Scientist: This site on the DUF3717 domain-containing protein from Pseudomonadota mixes greasy helical side chains with amides, charges and loop backbone. How does an antibody cover the greasy parts while satisfying the polar ones?

The target is: MNETVYSIEKIERAVNYWRGVEGPHDGVSLGETASRLANVYGNMIFTHEAVIAARDLDQALIGKIELAIKQQSLPLL

The starting Fv is: VH: EVQLVESGGGLVQPGGSLRLSCAASGYTFNIYVMHWVRQAPGKGLEWIGGIYPLNGKIIFSPKFKGRFTISADTSKNTAYLQMNSLRAEDTAVYYCARTQFYLYFAYWGQGTLVTVSS VL: DIQMTQSPSSLSASVGDRVTITCRASSSVNSRYLHWYQQKPGKAPKLLIYSASNLQSGVPSRFSGSRSGTDFTLTISSLQPEDFATYYCQQFERGATFGQGTKVEIK

Predicted complex (target, then binder):
Amino acid sequence: MNETVYSIEKIERAVNYWRGVEGPHDGVSLGETASRLANVYGNMIFTHEAVIAARDLDQALIGKIELAIKQQSLPLL
Amino acid sequence: EVQLVESGGGLVQPGGSLRLSCAASGYTFNIYVMHWVRQAPGKGLEWIGGIYPLNGKIIFSPKFKGRFTISADTSKNTAYLQMNSLRAEDTAVYYCARTQFYLYFAYWGQGTLVTVSS
Amino acid sequence: DIQMTQSPSSLSASVGDRVTITCRASSSVNSRYLHWYQQKPGKAPKLLIYSASNLQSGVPSRFSGSRSGTDFTLTISSLQPEDFATYYCQQFERGATFGQGTKVEIK
């Protein structure tokens, strides 16, 4: 079985991608997807975990991470 | 709206014990790290430790390991600080606070005063 | 563990003054994990700046944060009566550490 993991750096990039997409934000107010990913990120920092297994994330959140990574790697349109 | 309410403070004799509670509402309690921070009168802020309620992971400041324990009851959306063998220098306002993202304290309770005196 | 040393520990200033508060880390701290709080007497601290330089909503633009090396700086460009308070920096790597605070008083 191939086990996908996400580095904390990938999670952080996904947070920042969705913060930009979901409109106005500050340190306290985040959009729905950005907030869910920010929780994952903050918990990884608190527990000192460098990676998280995809199996520990729900399917919808995995899709959001993958979309963010894909969009950040595309040439500017 | 996110609300954090501390309770359980009061006057206690040296050597005594006290359990503080932090009742949380307005968010999904078990997926955010909850912290305890104290402030002695006229002094600065000191982080005691935090708990991730979903899995029970606890991280303590090295200063506070041993006499203090942190726990959470996810069925009551409440975090606890158990303080044992209290000393006069433990006199302080005790805050609970929730971190977010880059681990800044986004939400704070109003604090509960603990006075350790004969 | 990382220690945060704030300076000055207190200052007296007049309305309209430029105020600078410095927080020095004992070892390198990534700017994204360095934050500033304002606390008024009898109140809980309030988030002012997150990740060294990002102003929280509702915080006046006279507040700004910056970094030079291991020194992080909070600046109030023109002090107002409501700015008399105590200010704390905080980092979070393997646990939180606060600076000891800087009390800003009316001259």

Colleague: Every structure and binding effect here is computed by a predictive model, not measured. Numbering is sequential along each chain. HC and LC mark the antibody's heavy and light chains, and unprefixed residues are the target's.

Scientist: What comes of HC Leu103→Phe, LC Tyr33→Phe and LC Asn54→Thr?

Colleague: Predicted affinity is far lower than for the start, our initial reference. There, HC Leu103 in CDR-H3 lies against Gly42, Ile45 and Phe46, LC Tyr33 hydrogen-bonds to Tyr41, and LC Asn54 has no stable contact. The variant cannot be placed reliably, so crowding by the new HC ring is only a guess.

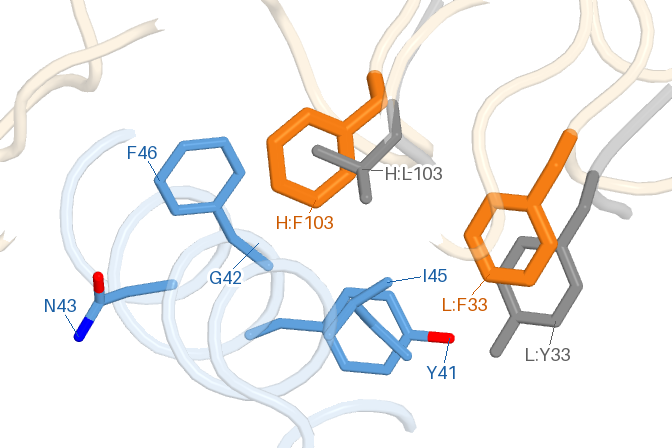
HC Leu103→Phe and LC Tyr33→Phe near Tyr41, Ile45 and Phe46, with old side chains gray, new ones orange and target residues blue. Throughout, dashed lines are the polar contacts of just the one model drawn; a bond that most other predictions lack is treated as absent in the text.

Scientist: And HC Thr99→Ser, LC Arg32→Lys and LC Tyr33→Phe?

Colleague: Predicted affinity is higher, making this the reference. In CDR-L1, LC Lys32 preserves the salt bridge to Glu12, while LC Phe33 still covers Tyr41 and Ile45 without the hydroxyl's hydrogen bond. HC 99 has no steady partner either way, and LC Ser57 loses its bond to Asp26. These contacts don't explain the gain.

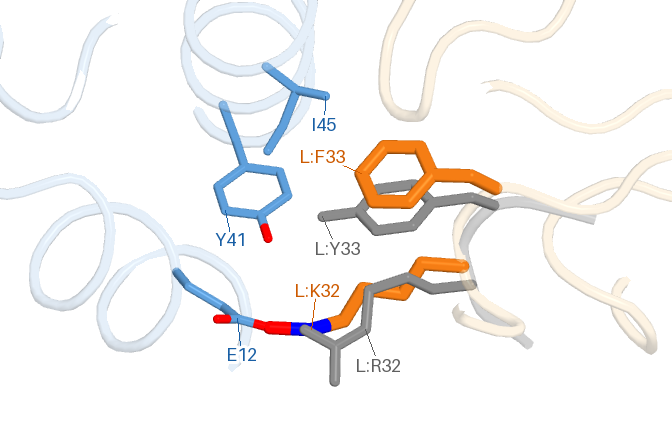
LC Tyr33→Phe and LC Arg32→Lys with Glu12, Tyr41 and Ile45.

Scientist: What about HC Ile31→Leu, HC Gly50→Val and HC Ser99→Thr?

Colleague: Much lower predicted affinity, with no trustworthy pose. In the reference, the HC Ile31 backbone bonds to Asn39 and Asn43, and HC Gly50 grazes Phe46. HC 99 merely reverts. Valine may not fit beside Phe46, though it isn't tested alone.

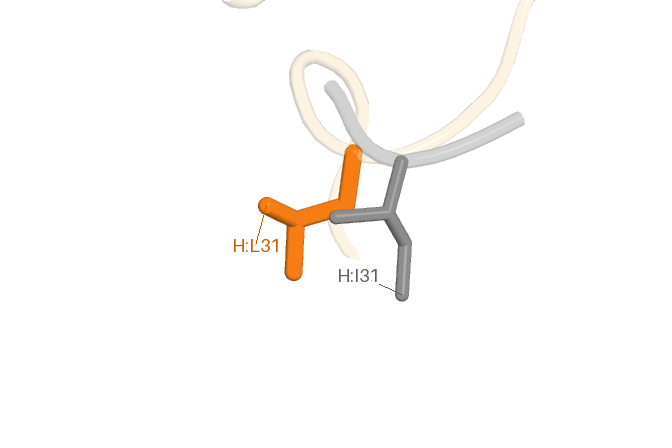
The HC Ile31→Leu change, with no target residue close enough to draw.

Scientist: How do HC Ile31→Ala, HC Leu103→Thr and LC Tyr50→Arg fare?

Colleague: They lower predicted affinity. HC Ala31 retains both backbone bonds, but HC Thr103 only brushes Ile45, giving up leucine's hydrophobic coverage. In the framework, LC Arg50 rests on Asp26 and Gly27 but brings positive charge near Arg19. Lost packing and repulsion could both contribute.

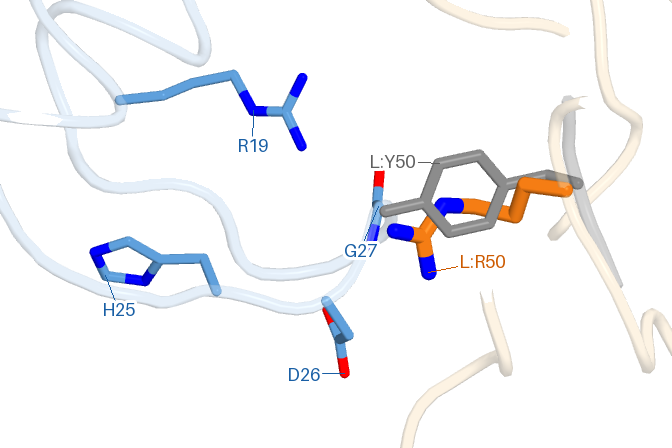
LC Tyr50→Arg beside Arg19, Asp26 and Gly27.

Scientist: Take HC Ile59→Phe, LC Asn54→Thr and LC Phe92→Tyr.

Colleague: Predicted affinity is about the same, so the reference stays. HC Phe59 keeps Phe46 and reaches His48, LC Thr54 skims Arg19, and LC Tyr92 trades Phe46 for Ile45. This hydrophobic region seems to accept other rings without net benefit.

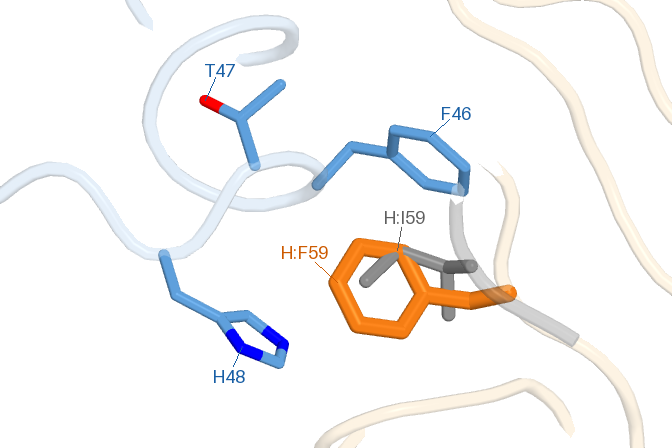
HC Ile59→Phe with Phe46, Thr47 and His48.

Scientist: What follows from HC Tyr32→Asn, HC Asn55→Ala and HC Ser99→Lys?

Colleague: Predicted affinity falls steeply, and the complex becomes uncertain. HC Tyr32 otherwise leans on Asn39, and HC Asn55 just reaches Thr47. Removing the ring may hurt, as may a long, charged lysine replacing a serine that has no steady target contact.

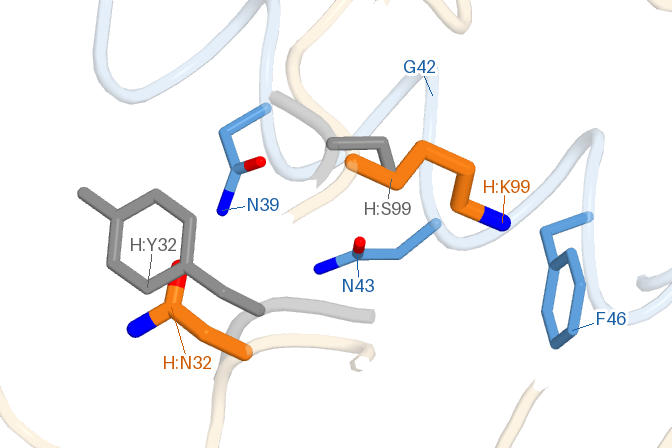
HC Tyr32→Asn and HC Ser99→Lys near Asn39, Asn43 and Phe46.

Scientist: And HC Tyr32→Phe with HC Phe101→Leu?

Colleague: The pair gives lower predicted affinity. HC 32 exchanges packing on Asn39 for a backbone hydrogen bond. HC Leu101 touches Val15 and Tyr41 as well as the Ala38 that phenylalanine covers. With that broader contact, the cause of the loss is unclear.

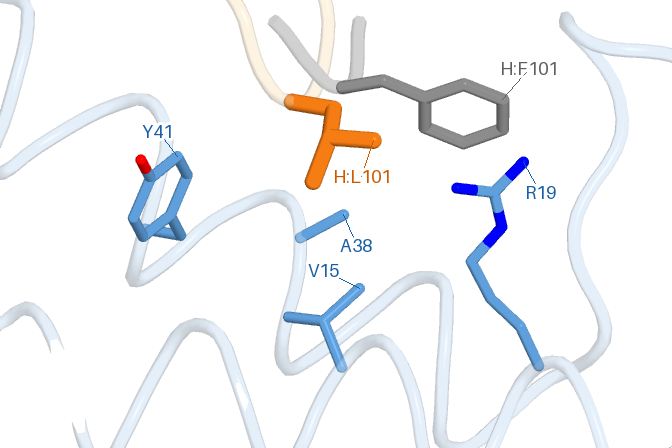
HC Phe101→Leu among Val15, Ala38 and Tyr41.

Scientist: How about HC Val33→Met, HC His35→Gly and LC Gln56→Ala?

Colleague: Predicted affinity is far lower, and no dependable pose emerges. HC Val33 and HC His35 in CDR-H1 both press against Phe46 in the reference, whereas LC Gln56 hardly meets Val28. I suspect that lengthening one side chain and deleting the other spoils the seat for Phe46.

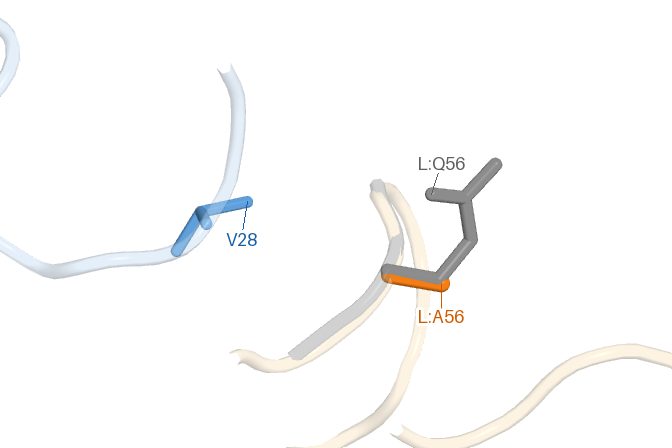
LC Gln56→Ala next to Val28.

Scientist: What do HC Tyr52→Pro, HC Ile59→Gly and HC Phe101→Leu do?

Colleague: They lower predicted affinity sharply. HC Pro52 keeps Phe46 but loses tyrosine's hydrogen bond to Asn43 and its packing against Asn43 and Thr47. HC Gly59 scarcely reaches Phe46, while HC Leu101 stays on Ala38. Stripping CDR-H2 plausibly outweighs a new salt bridge from HC Lys57 to Glu49.

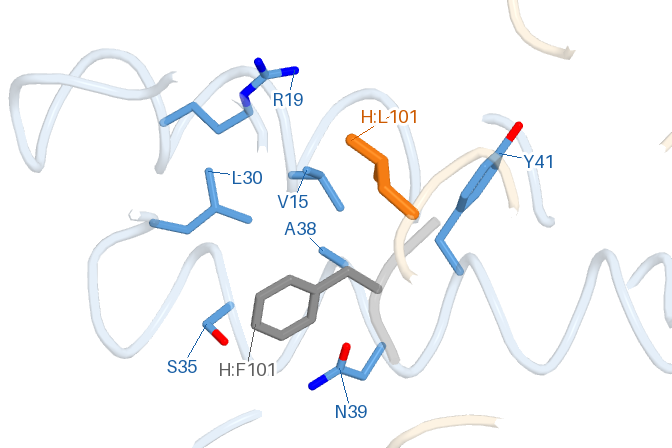
HC Phe101→Leu with Ser35, Ala38 and Asn39.

Scientist: Consider HC Ile31→Thr, HC Phe101→Asn and LC Lys32→Arg.

Colleague: Predicted affinity rises, and this variant becomes the reference. HC Asn101 still meets Ala38, adding a hydrogen bond to Ser35 and a backbone bond to Asn39. LC Arg32 keeps the Glu12 salt bridge and also bonds to Tyr41, as its broad guanidinium allows. HC Thr31 preserves the backbone bonds, and LC Tyr50 gains a bond to the Val28 backbone. Better polar pairing probably helps, though no single change can take the credit.

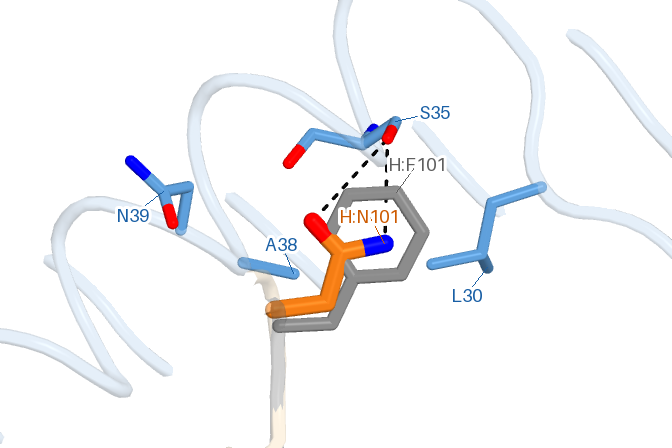
HC Phe101→Asn beside Leu30, Ser35, Ala38 and Asn39.

Scientist: Then HC Asn101→Tyr with LC Tyr50→Leu?

Colleague: Predicted affinity is lower. HC Tyr101 lies against Val15, Leu30 and Ala38 but lacks asparagine's hydrogen bonds. LC Leu50 touches Val28 yet has no hydroxyl to offer its backbone. Both exchange polar pairing for packing, apparently a poor trade here.

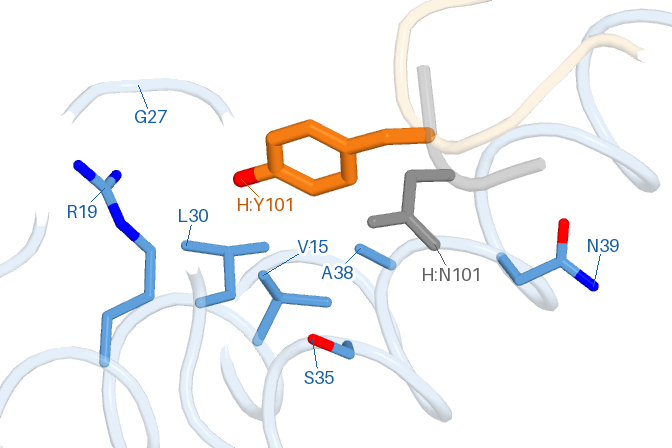
HC Asn101→Tyr among Val15, Leu30, Ser35 and Ala38.

Scientist: What of HC Met34→Ile and HC Tyr104→Ala?

Colleague: Higher predicted affinity, so both enter the reference. Neither position steadily contacts the target before or after. Elsewhere, LC Tyr50 gains packing on Leu30, LC Leu55 a backbone bond to Ser29, and HC Asn101 packing on Ser35. HC Asn101 gives up Ala38 and its Asn39 bond, and HC Tyr52 its Asn43 bond. The benefit may be indirect, through how the loops settle.

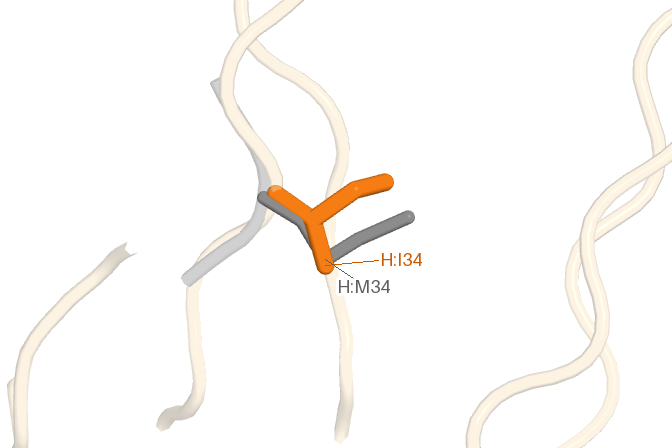
HC Met34→Ile, with no target residue near enough to show.

Scientist: And HC Gln100→Ser, HC Tyr102→Ile and LC Arg32→Phe?

Colleague: Predicted affinity drops a long way, leaving no credible pose. HC Gln100 only grazes Asn39 in the reference, but HC Tyr102 covers Ala38 and Tyr41 and pairs backbones with Ala38. Losing that ring, along with the charge that LC Arg32 offers Glu12, could undo this patch.

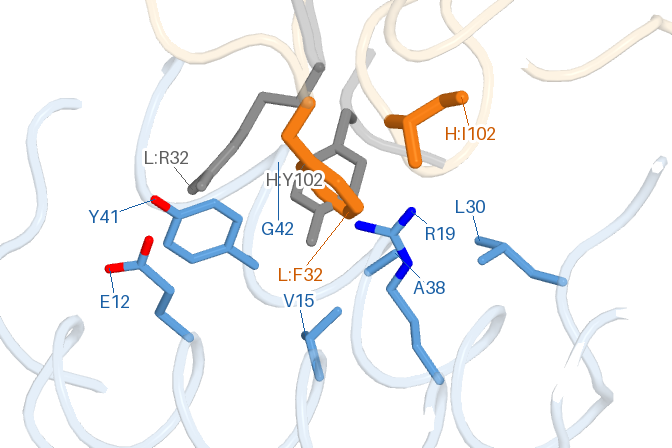
LC Arg32→Phe and HC Tyr102→Ile near Glu12, Ala38 and Tyr41.

Scientist: How does HC Ser99→Glu with LC Arg32→Asn compare?

Colleague: It has lower predicted affinity. LC Asn32 bonds to Arg19 in place of arginine's links to Glu12 and Tyr41. HC Glu99 merely brushes Asn39 and Asn43, and HC Thr31 loses its Asn39 bond. The missing salt bridge is a likely contributor.

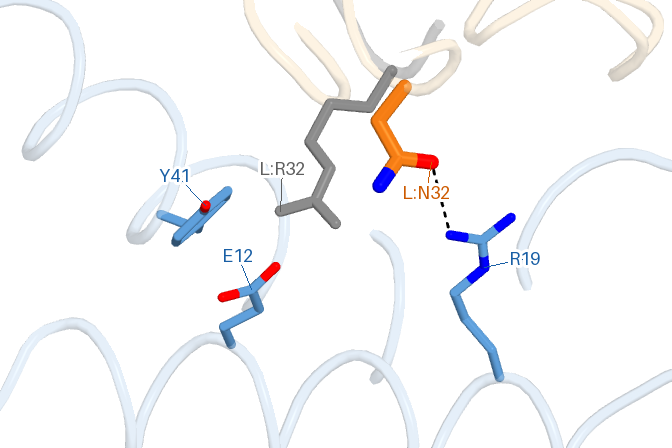
LC Arg32→Asn with Glu12, Arg19 and Tyr41.

Scientist: What happens with HC Thr31→His, HC His35→Val and HC Leu103→Phe?

Colleague: Predicted affinity is much lower. HC His31 maintains the backbone bonds, but HC Val35 no longer holds Phe46, and HC Phe103 keeps Phe46 while losing Gly42 and Ile45. Branched leucine may fit this helix better than a flat ring, although the changes aren't separated.

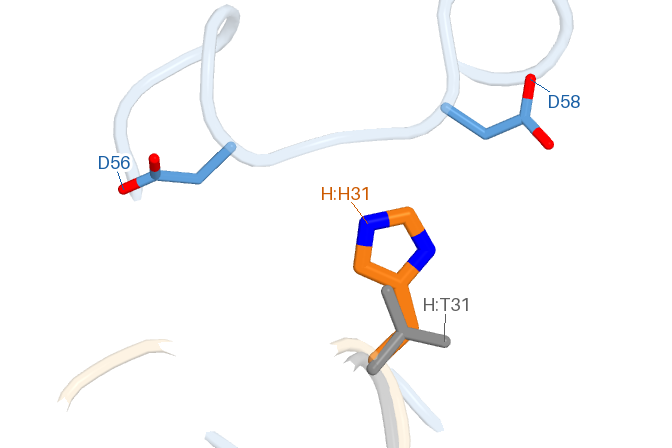
HC Thr31→His near Asp56 and Asp58.

Scientist: And HC Gly50→Ala, HC Tyr102→Ala and LC Arg32→Val?

Colleague: These bring far lower predicted affinity and no reliable placement. Alanine at HC 102 lacks the ring that covers Ala38 and Tyr41, valine cannot pair with Glu12, and HC 50 adds a methyl near Phe46. Any of these might contribute.

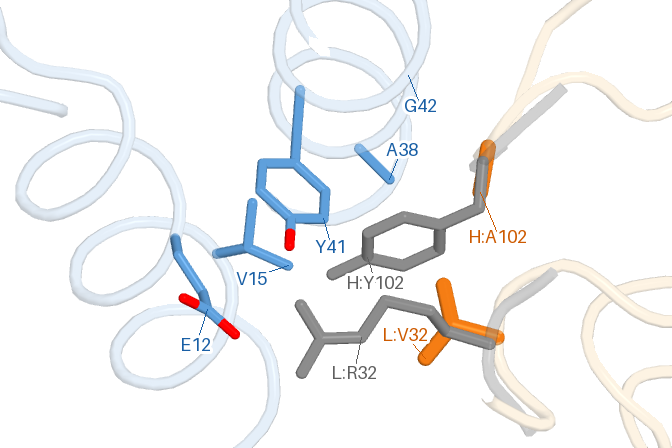
HC Tyr102→Ala and LC Arg32→Val beside Glu12, Ala38 and Tyr41.

Scientist: What about HC Tyr32→His, LC Phe33→Tyr and LC Leu55→Ile?

Colleague: Predicted affinity is essentially unchanged, and the reference stands. HC His32 stays against Asn39 and adds a hydrogen bond. LC Tyr33 keeps Ile45 but loses Tyr41, while LC Ile55 shifts its backbone bond from Ser29 to Val28. Gains and losses may cancel.

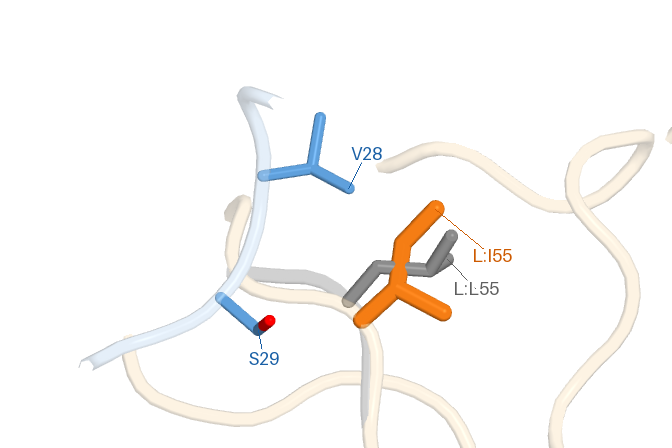
LC Leu55→Ile alongside Val28 and Ser29.

Scientist: And HC Tyr52→His with LC Ser53→Thr?

Colleague: Predicted affinity stays roughly level, so neither is kept. HC His52 retains Asn43 and Thr47 but loses Phe46, and LC 53 just skims Val28 either way. A smaller ring seems adequate at HC 52, perhaps because other residues still surround Phe46.

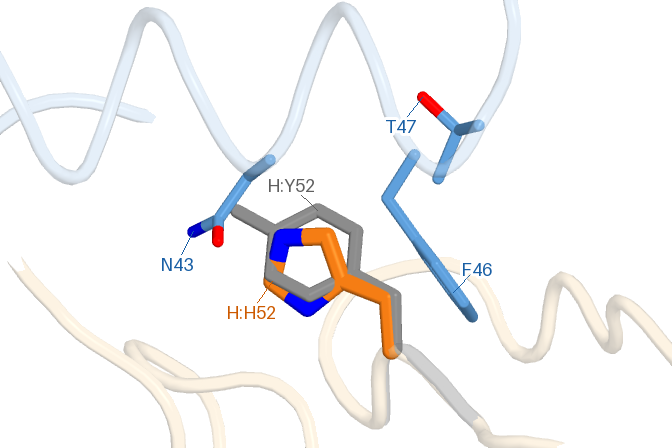
HC Tyr52→His with Asn43, Phe46 and Thr47.

Scientist: Which design is best overall?

Colleague: The current reference, with a confidently modelled interface and far higher predicted affinity than the start. It carries HC Ile31→Thr, HC Met34→Ile, HC Thr99→Ser, HC Phe101→Asn, HC Tyr104→Ala and LC Tyr33→Phe, with LC Arg32 restored.

Its sequence is: VH: EVQLVESGGGLVQPGGSLRLSCAASGYTFNTYVIHWVRQAPGKGLEWIGGIYPLNGKIIFSPKFKGRFTISADTSKNTAYLQMNSLRAEDTAVYYCARSQNYLAFAYWGQGTLVTVSS VL: DIQMTQSPSSLSASVGDRVTITCRASSSVNSRFLHWYQQKPGKAPKLLIYSASNLQSGVPSRFSGSRSGTDFTLTISSLQPEDFATYYCQQFERGATFGQGTKVEIK

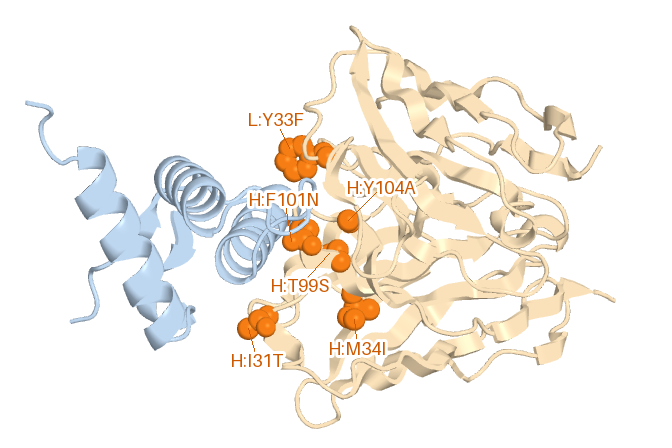
The whole final complex, target pale blue and binder pale orange, with side chains that differ from the start as orange spheres.

Scientist: So what does this target want from a binder?

Colleague: The predictions favor a close-fitting seat for Phe46, built from HC Val33, HC His35, HC Tyr52, HC Ile59 and LC Phe92, with aliphatic HC Leu103 also spanning Gly42 and Ile45. They favor rings at HC 102 and LC 33 around Tyr41, and a positive side chain at LC 32 for Glu12. The polar surface suits a small amide at HC 101 facing Ser35, backbone bonds from HC 31 to Asn39 and Asn43, and LC Tyr50 and LC Leu55 along the Val28 to Leu30 loop.

Because the changes come in groups, the warnings are inferences: avoid hollowing out or crowding the Phe46 seat, removing the HC 102 ring, neutralizing LC 32, placing bulky hydrophobic groups at HC 101, or bringing positive charge from LC 50 toward Arg19.